Antibody Fv mutations against a group 1 truncated hemoglobin

The target is a group 1 truncated hemoglobin from Micromonosporaceae.

Target sequence: MNAAIDVLTPTQSMYERIGGAETVRSVVDRLYVLVIEDERLRGYFDNVDLASQKRHMAALLSQVLGGPKAYGGRDLAEAHAPLRITAEHYALVGDYLTAALLIAHAPRDVIDAVGEVLAASRGQIVRSVEPDAVQLASRAG

Starting Fv, numbered sequentially along each chain: VH: EVQLQQSGAELVRPGALVKLSCKASGFSLTKHAIHWVKQRPEQGLELIGWIEHKSGKIIYDPKFQDKASITADTSSNTAYLQLSSLTSEDTAVYYCARKDRLAFAYWGQGTTLTVSS VL: DIKMTQSPSSMSASLGESVTITCKASRDVENFLSWYQQKPWKSPKTLIYYASKLADGVPSRFSGSGSGQDYSLTISSLESDDTATYYCLQAVTKLVTFGSGTKLELK

Every structure and change in binding described here is predicted rather than measured.

1. Heavy H35→Y + light S52→D ranks better than the start and becomes the working design. In CDR-H1, heavy H35 hydrogen bonds to target N47, and the longer tyrosine keeps that partner. Light position 52, in CDR-L2, has no lasting contact with the target as either serine or aspartate. The contacts do not explain the gain, and neither mutation can be credited alone.

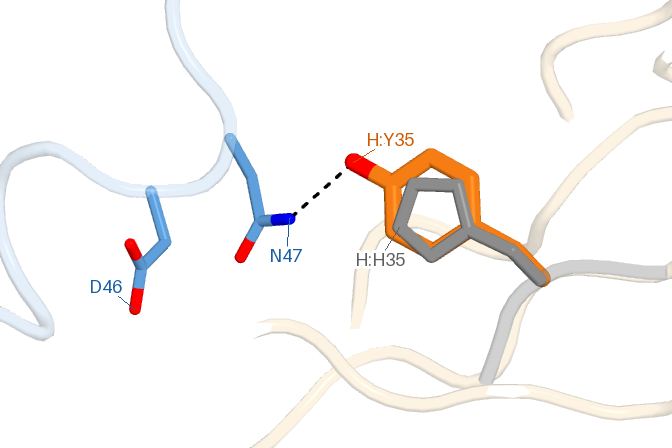
Heavy H35→Y beside target D46 and N47, with the old side chain gray, the new one orange and target residues blue. The close-ups each come from a single predicted structure, whose polar contacts are dashed; the text counts only contacts that most of the models share.

2. Heavy K54→V + heavy D100→K is expected to reduce affinity sharply. Heavy K54, in CDR-H2, only grazes target Y44, P82 and L83, whereas heavy D100, in CDR-H3, forms a salt bridge with target R42. The variant has no reliable predicted pose, but replacing that bridge with two positive charges is a plausible cause.

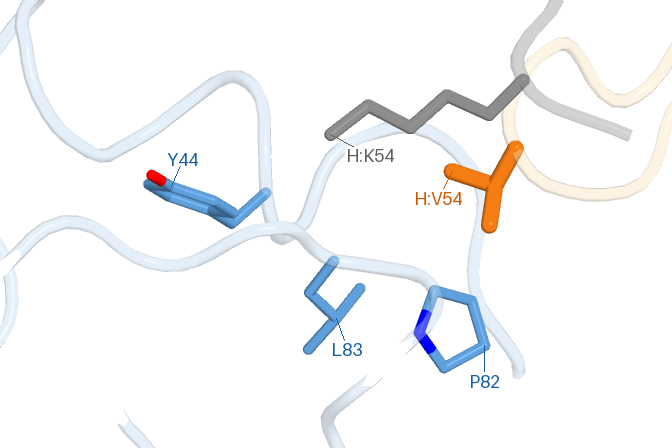
Heavy K54→V overlaid on the earlier pose, near target Y44, P82 and L83.

3. Light Y49→L + light K53→Y ranks far worse than the working design. Light Y49, a framework residue, rests against target I36 and E37 and hydrogen bonds to the latter, while light K53 only brushes target V33 and E37. Leucine cannot supply that hydrogen bond, which may be why the model finds no convincing placement.

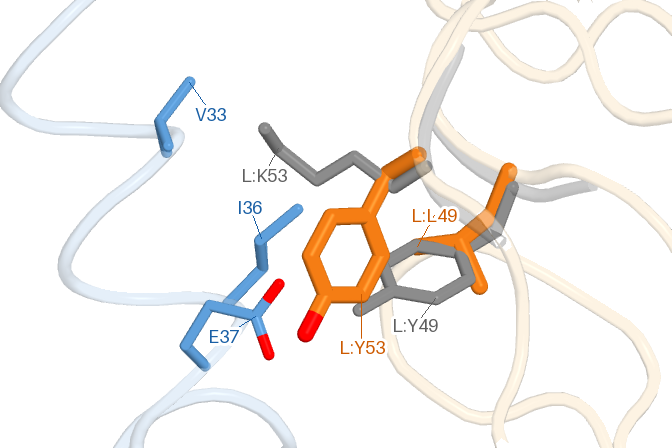
Light Y49→L + light K53→Y overlaid on the earlier pose, near target V33, I36 and E37.

4. Light F32→N + light K53→R is much less likely to bind, by the model. The ring of light F32, in CDR-L1, lies against target L50 and K54, and a small polar amide would offer them less nonpolar surface. That seems a larger disturbance than exchanging one peripheral positive residue for another, though the variant's own contacts are uncertain.

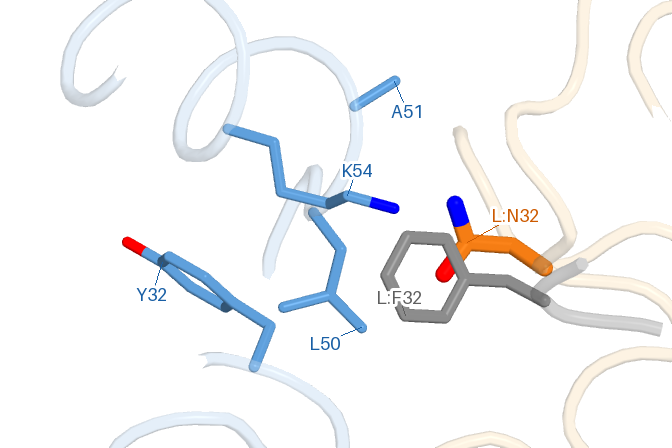
Light F32→N with target Y32, L50, A51 and K54.

5. Heavy R101→D + light K53→R ranks far worse. Heavy R101, in CDR-H3, forms a salt bridge with target E37 and lies against target R42 despite their shared charge. Aspartate could ease that repulsion, but is shorter and would repel target E37. No dependable pose emerges, and light K53→R, present in the previous variant too, cannot be cleared of blame.

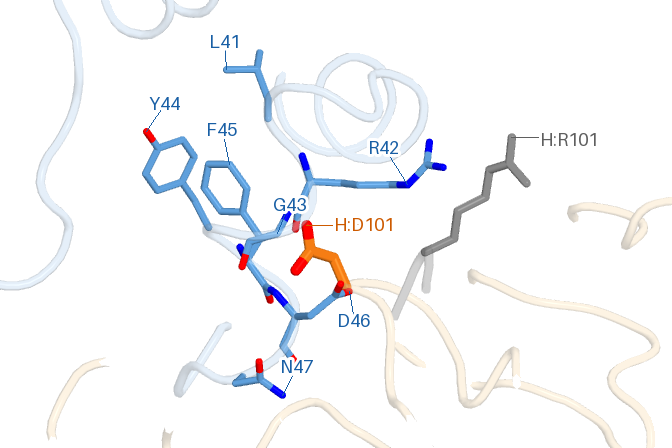
Heavy R101→D overlaid on the earlier pose, beside target L41 through N47.

6. Light A91→Y + light V92→N is expected to reduce affinity greatly. In CDR-L3, light V92 shares a backbone hydrogen bond with target L50 and nestles against target L50 and A51. Light A91 just reaches target L50. The variant cannot be placed reliably; tyrosine may crowd this close approach, or asparagine may suit the nonpolar patch poorly.

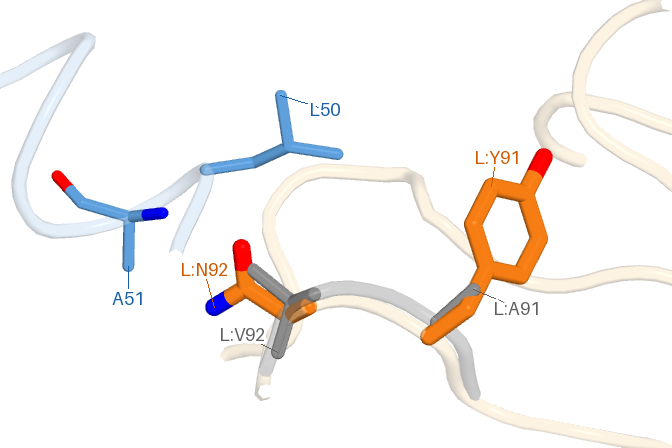
Light A91→Y + light V92→N overlaid on the earlier pose, near target L50 and A51.

7. Heavy L102→S + light E30→F is far less likely to bind, by the model. Heavy L102, in CDR-H3, fits against target I36, D46 and L50, with a backbone hydrogen bond to target D46. Light E30, in CDR-L1, touches target A51 and forms a salt bridge with target K54. The new arrangement is unresolved, but the pair probably sacrifices both hydrophobic packing and a charge pairing.

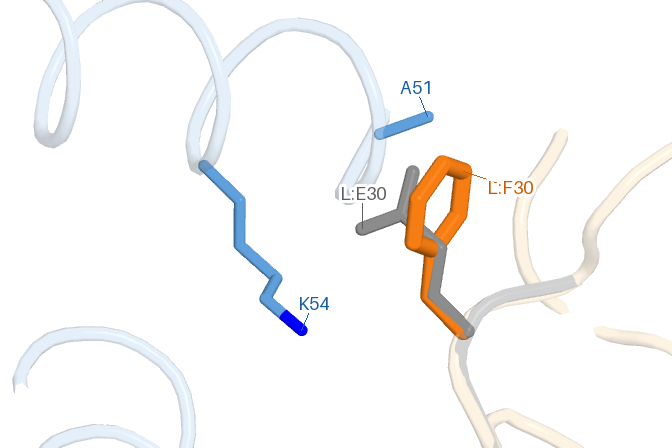
Light E30→F overlaid on the earlier pose, near target A51 and K54.

8. Heavy D100→Y + heavy L102→S ranks far worse. Tyrosine lacks the charge that pairs heavy D100 with target R42, and serine is too small and polar to replace leucine against target I36 and L50. No trustworthy pose results. Each position has now changed in two poorly ranked variants, which suggests that both matter without isolating either.

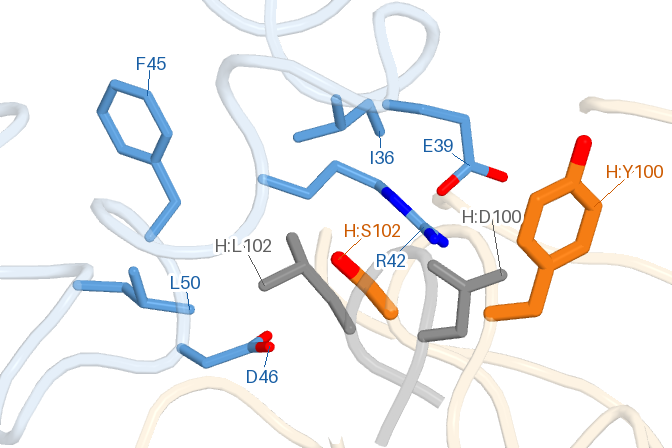
Heavy D100→Y + heavy L102→S with target I36, R42, D46 and L50.

9. Light Y50→E + light V92→P is expected to reduce affinity substantially. Light Y50, in CDR-L2, covers target V33 and I36, where glutamate would bring a charge to a nonpolar surface. Proline restricts the backbone just where light V92 hydrogen bonds to target L50. Either could account for the absence of a well-defined complex.

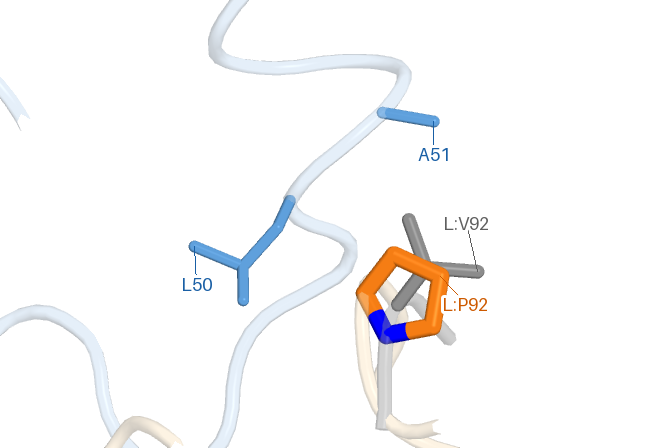
Light V92→P overlaid on the earlier pose, near target L50 and A51.

10. Heavy E52→K + heavy F104→L + light K94→S ranks worse. In CDR-L3, light K94 leans on target V48, whereas serine only skims target N47, V48 and D49. Heavy position 52 stays in marginal contact with target N47, and heavy position 104 has no stable contact either way. The pose shifts and heavy L102 loses its backbone hydrogen bond to target D46, but no single mutation can be blamed.

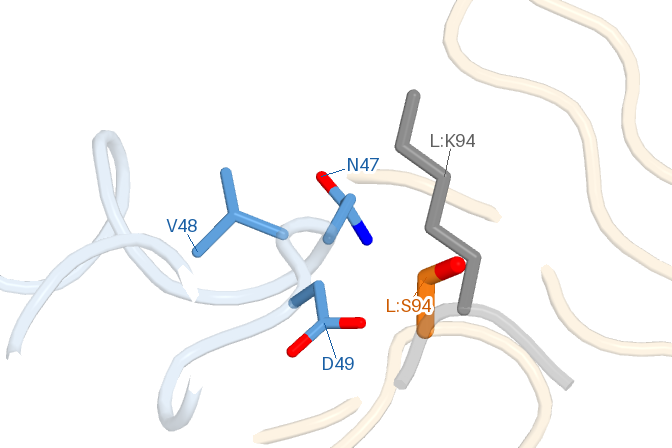
Light K94→S with target N47, V48 and D49.

11. Light Y49→R + light Y50→W is, by the model, much less likely to bind. The two tyrosines cover target V33, I36 and E37 on one helix. Arginine might in principle pair with target E37, and tryptophan remains aromatic, yet the model settles on no clear pose. The longer or bulkier side chains may fit this surface poorly.

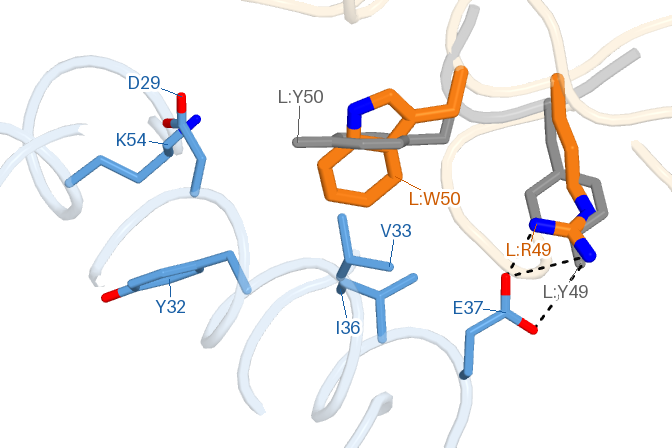
Light Y49→R + light Y50→W with target Y32, V33, I36 and E37.

12. Light Y50→L + light K94→S is expected to enhance affinity, and both mutations join the working design. Leucine keeps the contact with target I36 but gives up target V33, while light position 94 trades target V48 for target N47. The pose shifts, and heavy E52, in CDR-H2, now presses against target N47 and hydrogen bonds to it. Target D46 loses its packing with heavy K99 and its hydrogen bond with heavy L102, but is also no longer close to the like charge of heavy D100. A closer hold on target N47 may outweigh the losses.

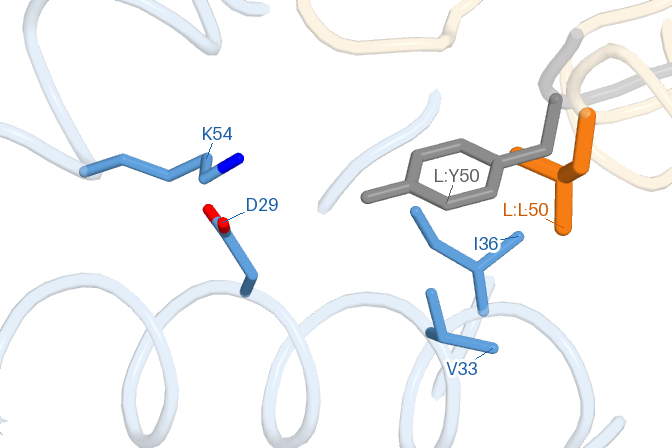
Light Y50→L with target D29, V33, I36 and K54.

13. Light K53→T + light V92→D + light T93→I ranks far worse than the new working design. There, light K53 rests on target E37, light V92 meets target L50 and A51, and light T93 grazes target V48 and D49. The variant's placement is uncertain. Aspartate against a nonpolar patch is a reasonable suspect, consistent with the earlier replacements of light V92, though all came with other mutations.

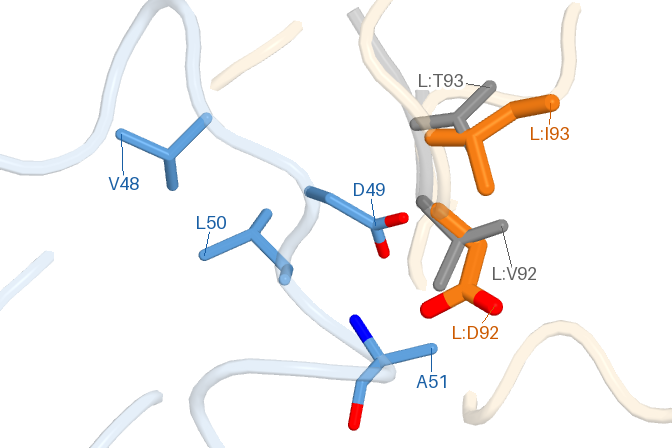
Light V92→D + light T93→I overlaid on the earlier pose, beside target V48 through A51.

14. Heavy Y35→H + heavy F104→L + light A91→S is more likely to bind, by the model, and becomes the working design. The restored histidine only brushes target N47, without the tyrosine's hydrogen bond. Heavy L104 has no lasting target contact, and light S91, like alanine, scarcely reaches target L50. Light S94 gains packing with target V48, while heavy E52 loses packing with target N47 but keeps its hydrogen bond. These contacts do not clearly explain the gain. With heavy F104→L and light K94→S both now accepted, heavy E52→K looks the likeliest liability in variant 10, although the backgrounds differ.

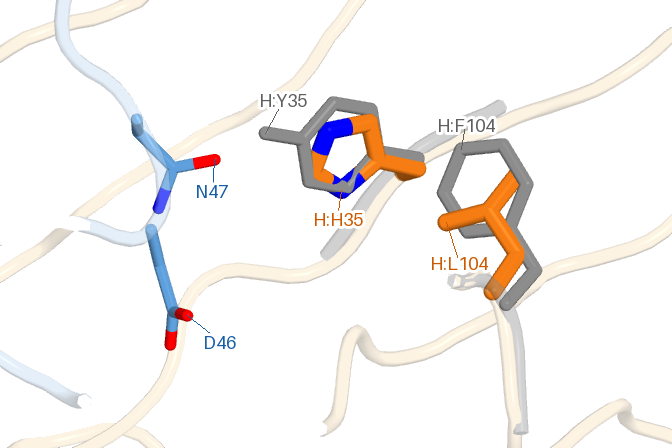
Heavy Y35→H + heavy F104→L with target D46 and N47.

15. Heavy W50→Y + heavy R101→Y is expected to reduce affinity steeply. Heavy W50, in CDR-H2, lays its broad ring against target N47, and heavy R101 now lies along target I36 and R42. Tyrosine offers less surface than tryptophan and less flexibility than arginine. Either difference could matter, and there is no reliable pose to distinguish them.

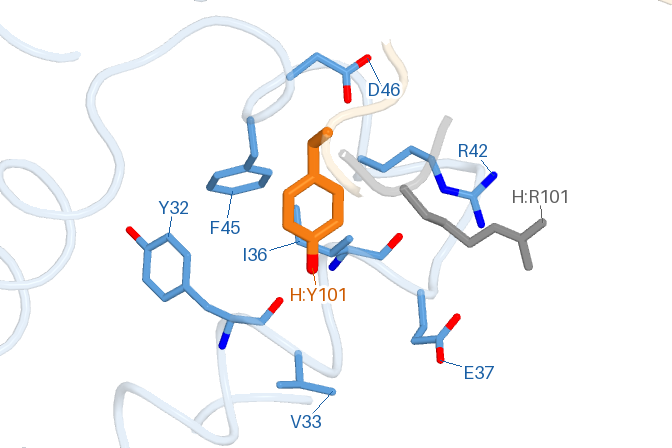
Heavy R101→Y overlaid on the earlier pose, near target I36, E37 and R42.

16. Heavy A33→N + light L50→V ranks far worse. Heavy A33, in CDR-H1, sits at the edge of contact with target N47, and light L50 rests on target I36. Asparagine may crowd the residues around target N47, or the shorter valine may fall short of target I36. The model cannot place this variant with any certainty.

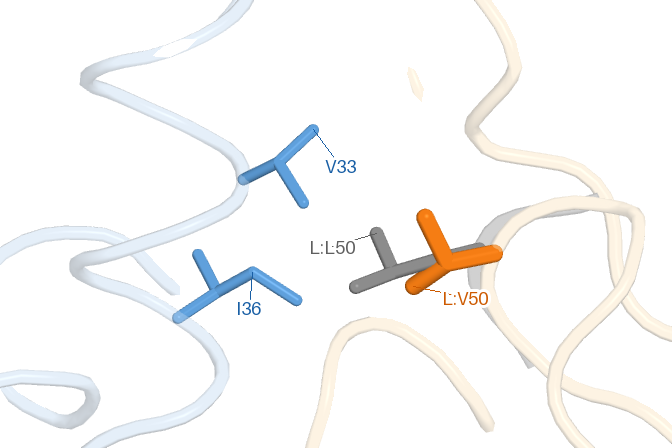
Light L50→V with target V33 and I36.

The best design overall is variant 14, which ranks far better than the start and has a confidently predicted interface. It carries heavy F104→L + light Y50→L + light S52→D + light A91→S + light K94→S, with heavy position 35 back at its original histidine.

Final sequence: VH: EVQLQQSGAELVRPGALVKLSCKASGFSLTKHAIHWVKQRPEQGLELIGWIEHKSGKIIYDPKFQDKASITADTSSNTAYLQLSSLTSEDTAVYYCARKDRLALAYWGQGTTLTVSS VL: DIKMTQSPSSMSASLGESVTITCKASRDVENFLSWYQQKPWKSPKTLIYLADKLADGVPSRFSGSGSGQDYSLTISSLESDDTATYYCLQSVTSLVTFGSGTKLELK

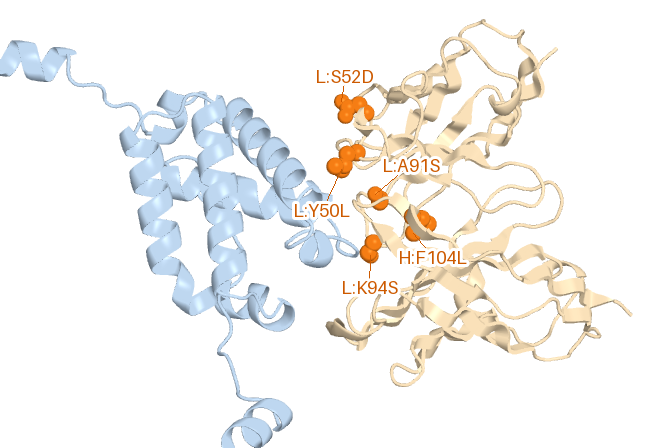
The whole final complex, with the target pale blue, the binder pale orange and side chains that differ from the start as orange spheres.

The predictions favor a binder that covers target I36, L50 and A51 with nonpolar side chains: leucines at heavy 102 and light 50, phenylalanine at light 32, and valine at light 92, whose backbone also bonds to target L50. At the target's N47 and V48 loop, they favor the broad ring of heavy W50, a hydrogen bond from heavy E52 and a small serine at light 94. Polar contacts complete the modelled interface. Heavy D100, light E30 and light D28 offer acids to target R42, K54 and R25, respectively. Light Y49 hydrogen bonds to target E37, heavy K54 reaches the backbone of target G43, and the long side chain of heavy R101 spans target I36 and R42.

The predictions disfavor variants that remove the acids facing target R42 and K54, put polar residues on the nonpolar patch, or replace light Y49, light V92 or heavy R101. Shape seems to matter at light 50, where tyrosine and leucine are accommodated but variants with tryptophan or valine rank far worse. Because every variant combines mutations, these preferences for individual positions remain inferences.